A surface that mixes hydrocarbon side chains, acidic groups and exposed backbone poses a particular problem for a binder: it must cover the nonpolar parts without leaving the polar ones stripped of water and short of partners. Such a site, spanning helix, loop and strand, lay on a Vibrio lipoprotein SmpA/OmlA domain-containing protein, and the binder was a nanobody. All structures and binding outcomes described here were computed, not measured.

The target sequence was: MKRTTSLSLMMFCLLGMTACSSVETGRPINYSMMERFTLGISTQENVKLTLGHPQAVVYVDDRTVYQYRFLKKTYNTKYIQAVDLVFNKQQRLIDITINDGQNDMLE

The starting nanobody was: QVQLQESGGGLVQAGGSLRLSCAASGQTSSLGQMGWFRQAPGKEREFVALIRLSDGDTYYADSVQGRFTISRDNAETTVYLQMNSLKPEDTAVYYCAALAFLGRGGRYIGNYWGQGTQVTVSS

Predicted structure:
Amino acid sequence: MKRTTSLSLMMFCLLGMTACSSVETGRPINYSMMERFTLGISTQENVKLTLGHPQAVVYVDDRTVYQYRFLKKTYNTKYIQAVDLVFNKQQRLIDITINDGQNDMLE
Amino acid sequence: QVQLQESGGGLVQAGGSLRLSCAASGQTSSLGQMGWFRQAPGKEREFVALIRLSDGDTYYADSVQGRFTISRDNAETTVYLQMNSLKPEDTAVYYCAALAFLGRGGRYIGNYWGQGTQVTVSS
């Protein structure tokens, strides 16, 4: 006596709860960990250990800029974080620029 | 928004002393660090001294360690740089700097600079 079970006939379309999803690019930037940075003292290595590898590195004159970027989009909102960390020739942090915000795309 | 105003610069002979002041105004409750940088003509701006406001820890560049002292007043966001045993190599524009942390969710962390004060050390 042969017993065969097929799971293919059990393919009922259950209404999924997947209607609301978001798309993220990059990693969220934890601003509380950035309080540990000390202008003039923190190094490129210190920053990488804290925030991970930057998404981009830009060289301007004798300065190096680490750029961290995070984007999160939902169907009606866009949230960004943009952090630039500027280092001198001795690899010491000398400037921090932060631009973040949420834009509502419904308007 | 924070404004920084330096004062106390001037001309002094080598071996002399000066005391710089930096007064912060505006939204100063978010300031976490204050300190000093300097820039000589044709050179990069370099770190001099920093105080972390949360715990009072101080940091100095090697070139000024033991000669310069950073401090703050008890009540407000004013920092001082006592500069002793000045050398001609200390001649520069001195800038006050401050780092503010305003939190998450559409607020930003920024840093602020003063306009600078000239320190000239003659031989």

Residues are numbered sequentially along each chain, without an antibody numbering scheme. Replacements always refer to the binder, and each candidate was made from, and compared with, the best design so far, called the working design.

The first candidate, N111L in CDR3, was computed to be favorable. Asn111 had hydrogen-bonded to the target's Asp95 and the backbone of Ile96, whereas leucine lay against Leu39 and Asp95. The binder's Arg52 also gained a hydrogen bond to the backbone of target Glu35. Covering nonpolar Leu39 may have repaid the lost polar bonds. This became the working design.

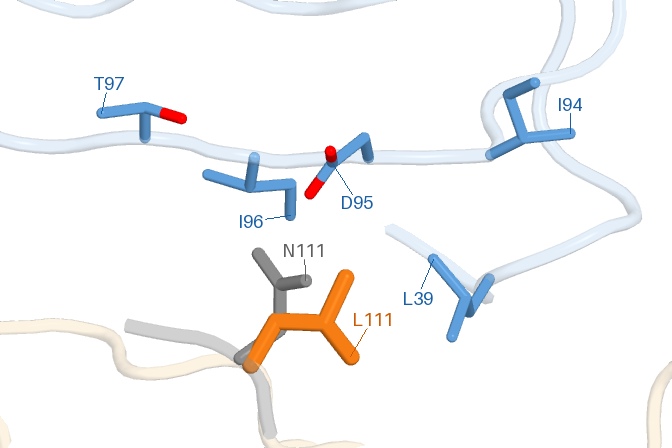
N111L beside target Leu39, Asp95 and Ile96, with the old side chain gray, the new one orange and the target's residues blue. Here and below, any dashes link polar atoms that lie close in one sampled model; the text goes by what most predictions agree on, which may be fewer bonds.

Combining Y59H, R107Q and L111W was computed to be strongly unfavorable. Tyr59 in CDR2 had rested on the target's Thr38 and Ile41, Arg107 in CDR3 had grazed Tyr31, and Leu111 had covered Leu39. No reliable pose emerged. Tryptophan may have been too bulky, but its effect could not be separated from the others.

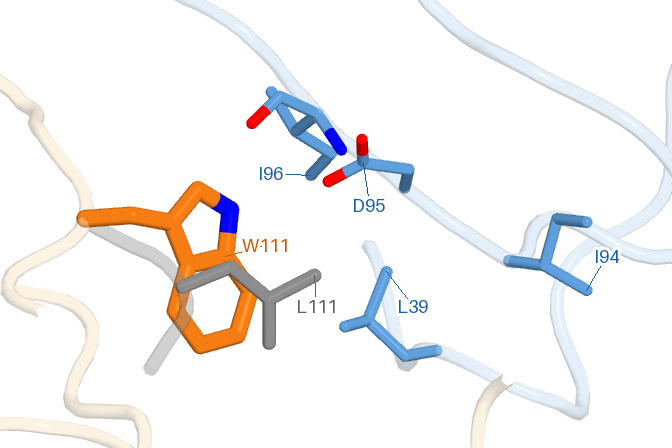
L111W with target Leu39, Ile94, Asp95 and Ile96.

L50Y, L99P and Y108W together were also computed to be strongly unfavorable, leaving the binding geometry uncertain. Leu50 in CDR2 had touched the target's Thr38, while in CDR3 Leu99 had met Ile96 and Tyr108 had brushed Tyr31. Either the larger aromatics or proline's constraint on the backbone could have been responsible.

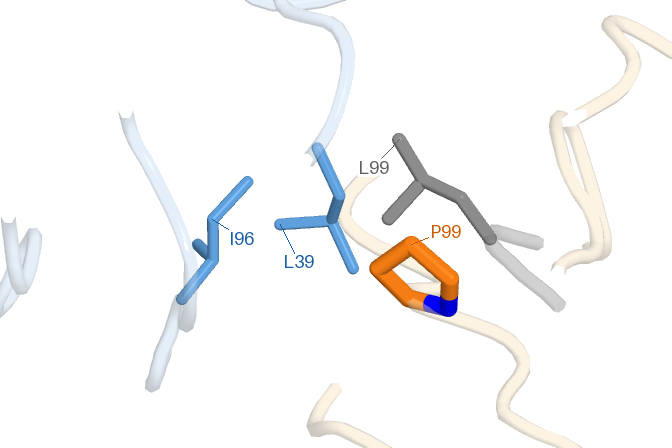
L99P with target Leu39 and Ile96.

On its own, R52Q in CDR2 was computed to be unfavorable. Glutamine kept the hydrogen bond to the target's Thr38 but lost the one to the Glu35 backbone. Arginine is longer and spreads its donors across a broad guanidinium group, which probably let it reach both.

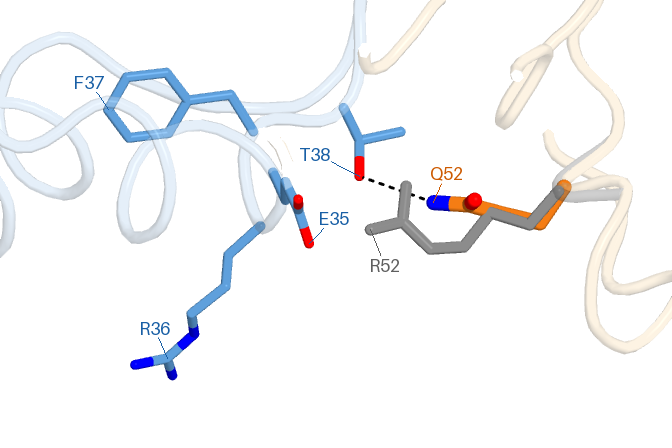
R52Q near target Glu35, Phe37 and Thr38.

The CDR3 pair G103S and I109P was computed to be favorable and was carried forward. Position 103 had no lasting target contact before or after. Ile109 had lain on the target's Met34, Ile96 and Ile98, and proline exchanged Ile96 for Tyr31. The binder's Glu44 gained a salt bridge to target Arg63, and its Tyr108 a hydrogen bond to target Asp100. Both replacements restrict backbone freedom and might have steadied the loop, though neither could be credited alone.

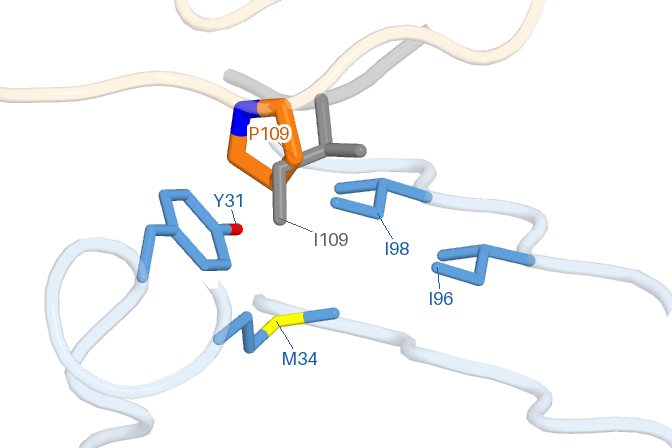
I109P among target Tyr31, Met34, Ile96 and Ile98.

In CDR1, G32Y was computed to be unfavorable. Tyrosine reached the target's Glu35, where glycine had made no steady contact, and the binder's Leu50 picked up target Leu39. However, the salt bridges from binder Arg107 to Glu35 and from binder Glu44 to Arg63 disappeared, as did the Arg52 hydrogen bond to the backbone of target Phe37. The ring apparently disturbed polar pairings worth more than its packing.

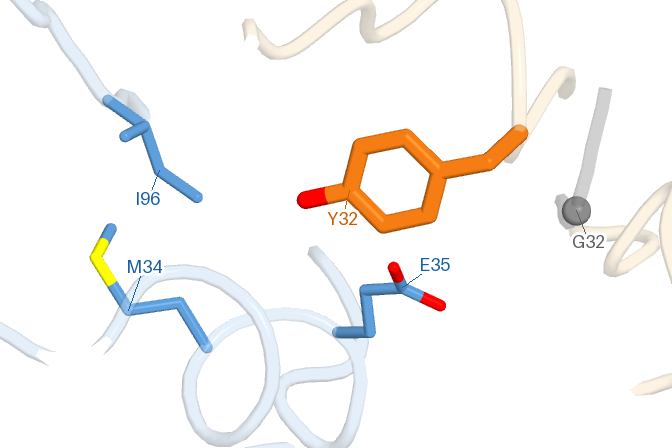
G32Y near target Met34, Glu35 and Ile96.

P109S was computed to be roughly neutral. Serine only grazed the target's Ile98, giving up proline's contacts with Tyr31 and Met34, and the pose shifted. Binder Leu99 and Leu102 now met target Leu39 and Met34, respectively, while binder Phe37 and Phe101 left Ile94 and Met34. Arg52 moved a backbone hydrogen bond from target Phe37 to Arg36. Gains seemed to offset losses, and the working design kept proline.

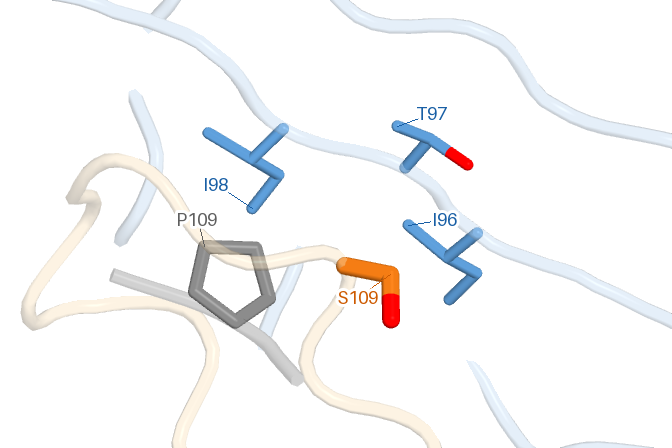
P109S near target Ile96, Thr97 and Ile98, with the old binder laid onto the new pose.

The conservative CDR1 replacement L31I was computed to be favorable and entered the working design. Neither isomer made steady contact with the target, so the contacts did not explain the gain. An effect of isoleucine's branching on loop shape was one possibility.

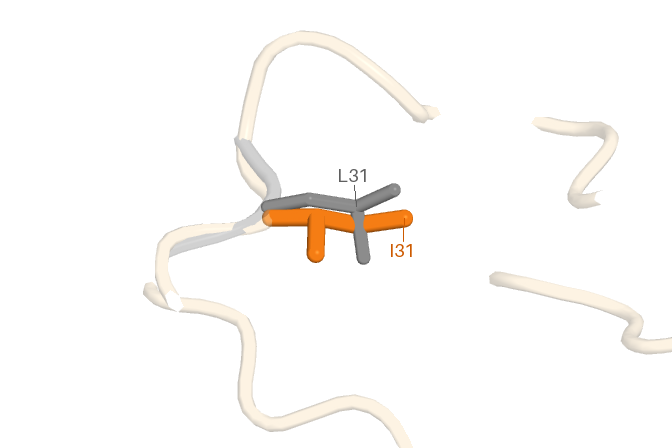
L31I, with no target residue close enough to be drawn.

A candidate carrying G32Y, L53R and Y108G was computed to be strongly unfavorable and could not be placed with confidence. Gly32 and the CDR2 residue Leu53 had made no steady contact, but Tyr108 had covered the target's Tyr31 and Ile98 and hydrogen-bonded to Asp100. Removing that side chain plausibly added to the penalty already seen with G32Y.

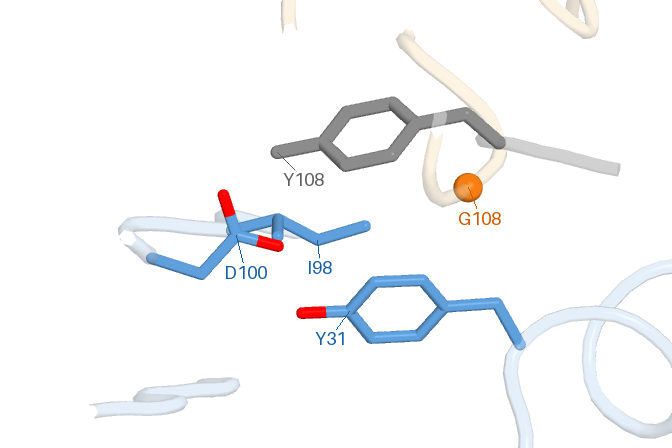
Y108G with target Tyr31, Ile98 and Asp100.

L102Y in CDR3 was computed to be unfavorable. Neither residue engaged the target steadily, yet binder Glu44 lost its salt bridge to Arg63 and binder Tyr108 its hydrogen bond to Asp100. The cost thus appeared indirect, perhaps transmitted through the loop.

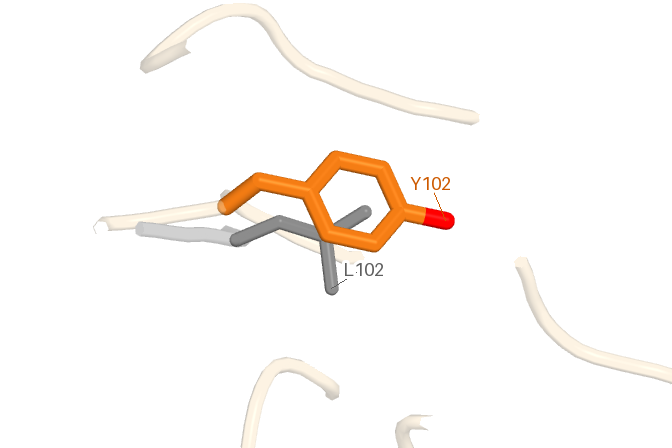
L102Y, with no target residue near enough to be shown.

Together, D55S, Y108R and G110Y were computed to be favorable, and all joined the working design. Positions 55 in CDR2 and 110 in CDR3 had no steady target contact in either form. Arg108 preserved tyrosine's packing on the target's Tyr31, Ile98 and Asp100, formed a salt bridge with Asp100 and hydrogen-bonded to the Ile98 backbone. An aliphatic stem ending in a positive charge suits a nonpolar patch bordered by an acid, although the other replacements may have contributed.

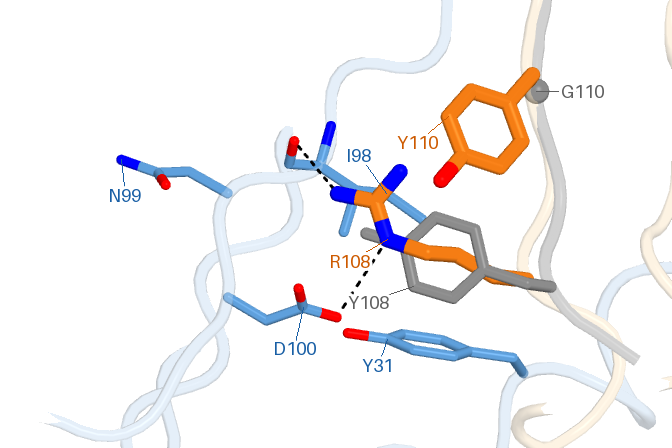
Y108R and G110Y with target Tyr31, Ile98, Asn99 and Asp100.

L111F was computed to be strongly unfavorable. Phenylalanine retained leucine's contacts with the target's Leu39 and Asp95 and added Ile94 and Ile96. Binder Leu50 and Leu99 also gained Leu39, while Arg107 left target Ser32. These contacts did not account for so large a penalty, but crowding by a rigid ring would fit both this result and the earlier tryptophan candidate.

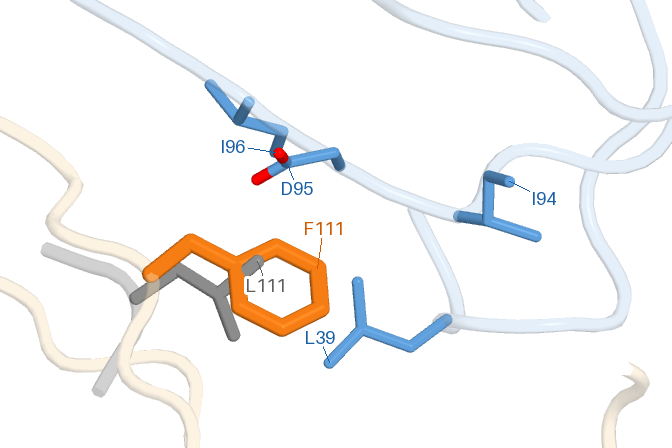
L111F against target Leu39, Ile94, Asp95 and Ile96.

Making R52S, R107T and R108M at once was computed to be strongly unfavorable. Ser52 lost arginine's hydrogen bonds to the target's Thr38 and the backbone of Glu35 and Phe37. Thr107 only skimmed the helix, with no salt bridge to Glu35, and Met108 held Tyr31 but relinquished Ile98 and Asp100. The combined loss of charge pairing and hydrogen bonding was the likely cause.

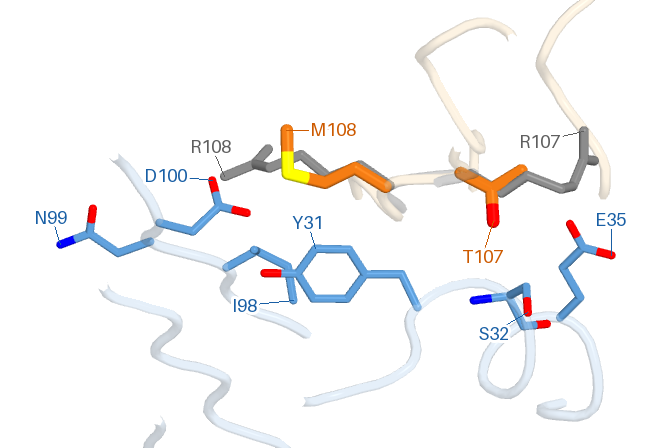
R108M and R107T near target Tyr31, Ser32, Glu35, Ile98 and Asp100.

For Q33W, A97Y and R108T, the result was computed to be strongly unfavorable, with no dependable pose. Gln33 in CDR1 had hydrogen-bonded to the backbone of target Phe37 and Leu39, a role tryptophan would struggle to copy. Ala97 in CDR3 had lain at the edge of Leu39, perhaps with little room for tyrosine, and threonine lacked the charge Arg108 had offered Asp100. Any of these could have mattered.

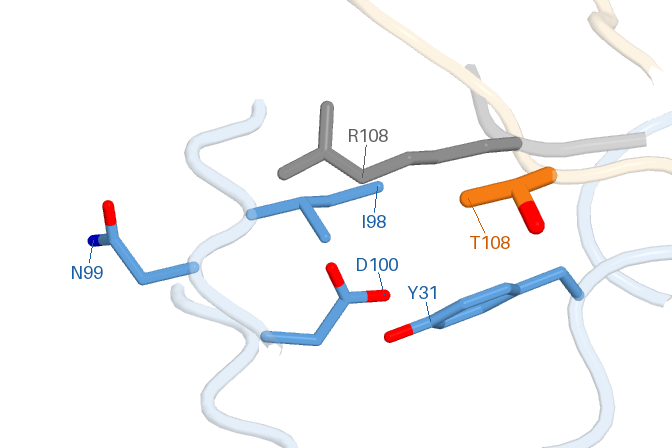
R108T with target Tyr31, Ile98 and Asp100.

L50E with P109T was computed to be strongly unfavorable and yielded no trustworthy pose. Leu50 had lightly touched the target's Thr38 and Leu39, and Pro109 had lain on Tyr31, Met34 and Ile98. Since serine had been tolerated at 109, suspicion fell on placing a carboxylate beside nonpolar Leu39, though threonine was not tested alone.

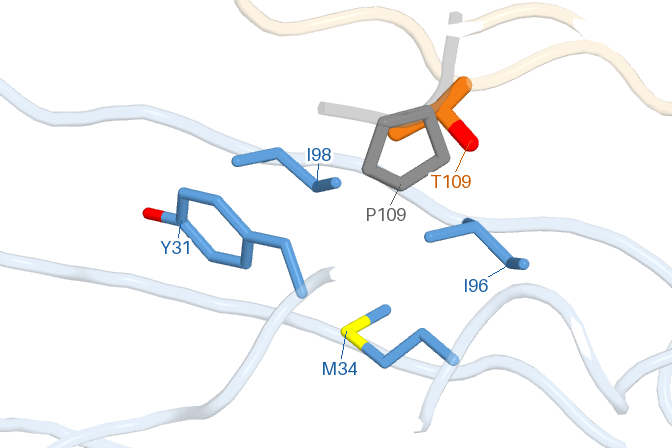
P109T among target Tyr31, Met34, Ile96 and Ile98.

The charge reversal R52E was computed to be unfavorable. Glutamate kept only a glancing contact with the target's Thr38 and none of arginine's hydrogen bonds, and binder Arg107 again left Ser32. A carboxylate cannot donate to backbone carbonyls. Together with the glutamine and serine variants, this suggested a need for both reach and donors.

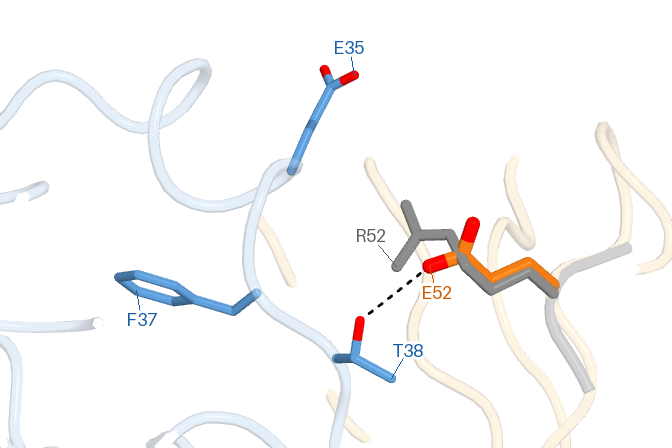
R52E near target Glu35, Phe37 and Thr38.

Y59V was computed to be unfavorable. Valine still met the target's Ile41 but lost Thr38, and new contacts from binder Phe37 to Gly40 and binder Leu50 to Leu39 did not compensate. Tyrosine's broad ring probably spanned this loop better.

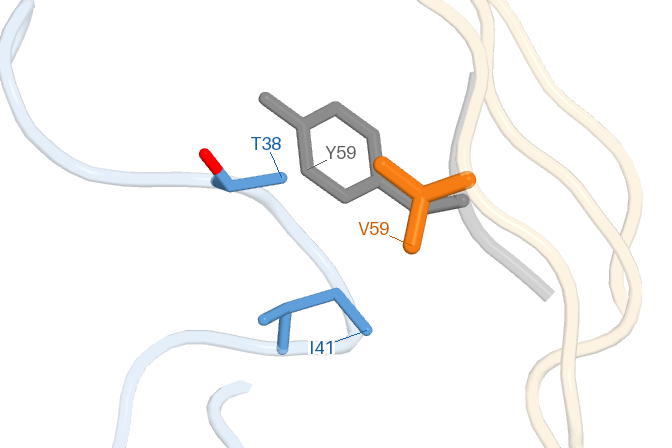
Y59V beside target Thr38 and Ile41.

The combination of Y59F, L99R and G105R was computed to be strongly unfavorable, and its pose was unresolved. Phenylalanine preserved the ring that had covered the target's Thr38 and Ile41, but the arginines put charge where Leu99 had met Ile96 and where Gly105 in CDR3 had grazed Tyr31. Burying an unpaired charge at 99 was a plausible, unproven cause.

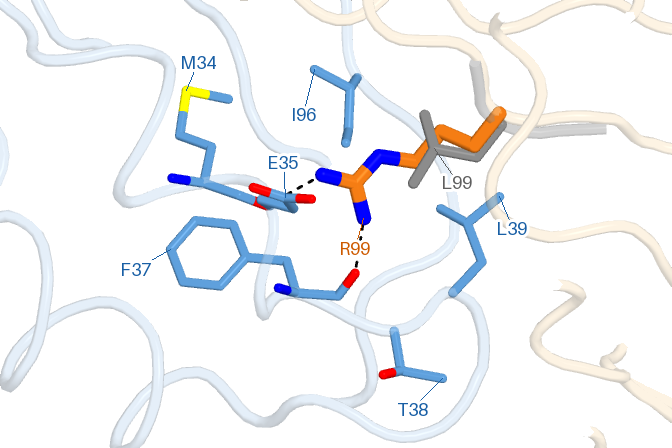
L99R with target Met34, Phe37, Leu39 and Ile96.

The best design overall carried L31I, D55S, G103S, Y108R, I109P, G110Y and N111L. It was computed to be far more favorable than the starting nanobody, with a confidently predicted interface.

Its sequence was: QVQLQESGGGLVQAGGSLRLSCAASGQTSSIGQMGWFRQAPGKEREFVALIRLSSGDTYYADSVQGRFTISRDNAETTVYLQMNSLKPEDTAVYYCAALAFLSRGGRRPYLYWGQGTQVTVSS

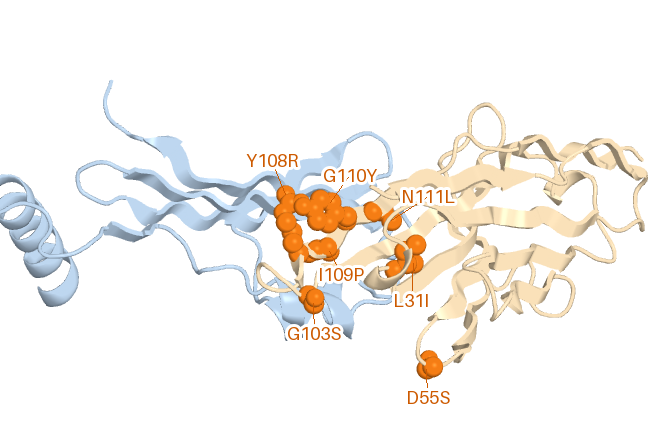
The whole final complex, with the target pale blue, the binder pale orange and side chains that differ from the start as orange spheres.

The predictions favored a binder that paired nonpolar packing with well-placed hydrogen-bond donors. Along the target's stretch from Glu35 to Leu39, they favored the long donor Arg52, with Gln33 also binding backbone. Tyr59 supplied a broad ring over target Thr38 and Ile41, and the framework residues Phe37 and Phe47 covered Leu39, Ile94, Gly40 and Ile41. In CDR3, the preferred pattern was a medium-sized aliphatic residue at 111 against target Leu39, leucine at 99 against Ile96, phenylalanine at 101 against Met34 and Glu35, and arginines at 107 and 108 paired with Glu35 and Asp100. Proline at 109 covered target Tyr31, Met34 and Ile98, although serine did about as well.

The predictions disfavored phenylalanine at 111, tyrosine at 32 or 102, valine at 59 and shorter or acidic residues at 52. Less certainly, because these came only in combinations, they argued against charge at 50 or 99 and against removing the CDR3 arginines. Additional contacts did not reliably improve predicted binding, and positions with no steady target contact, such as 31 and 102, could still change it.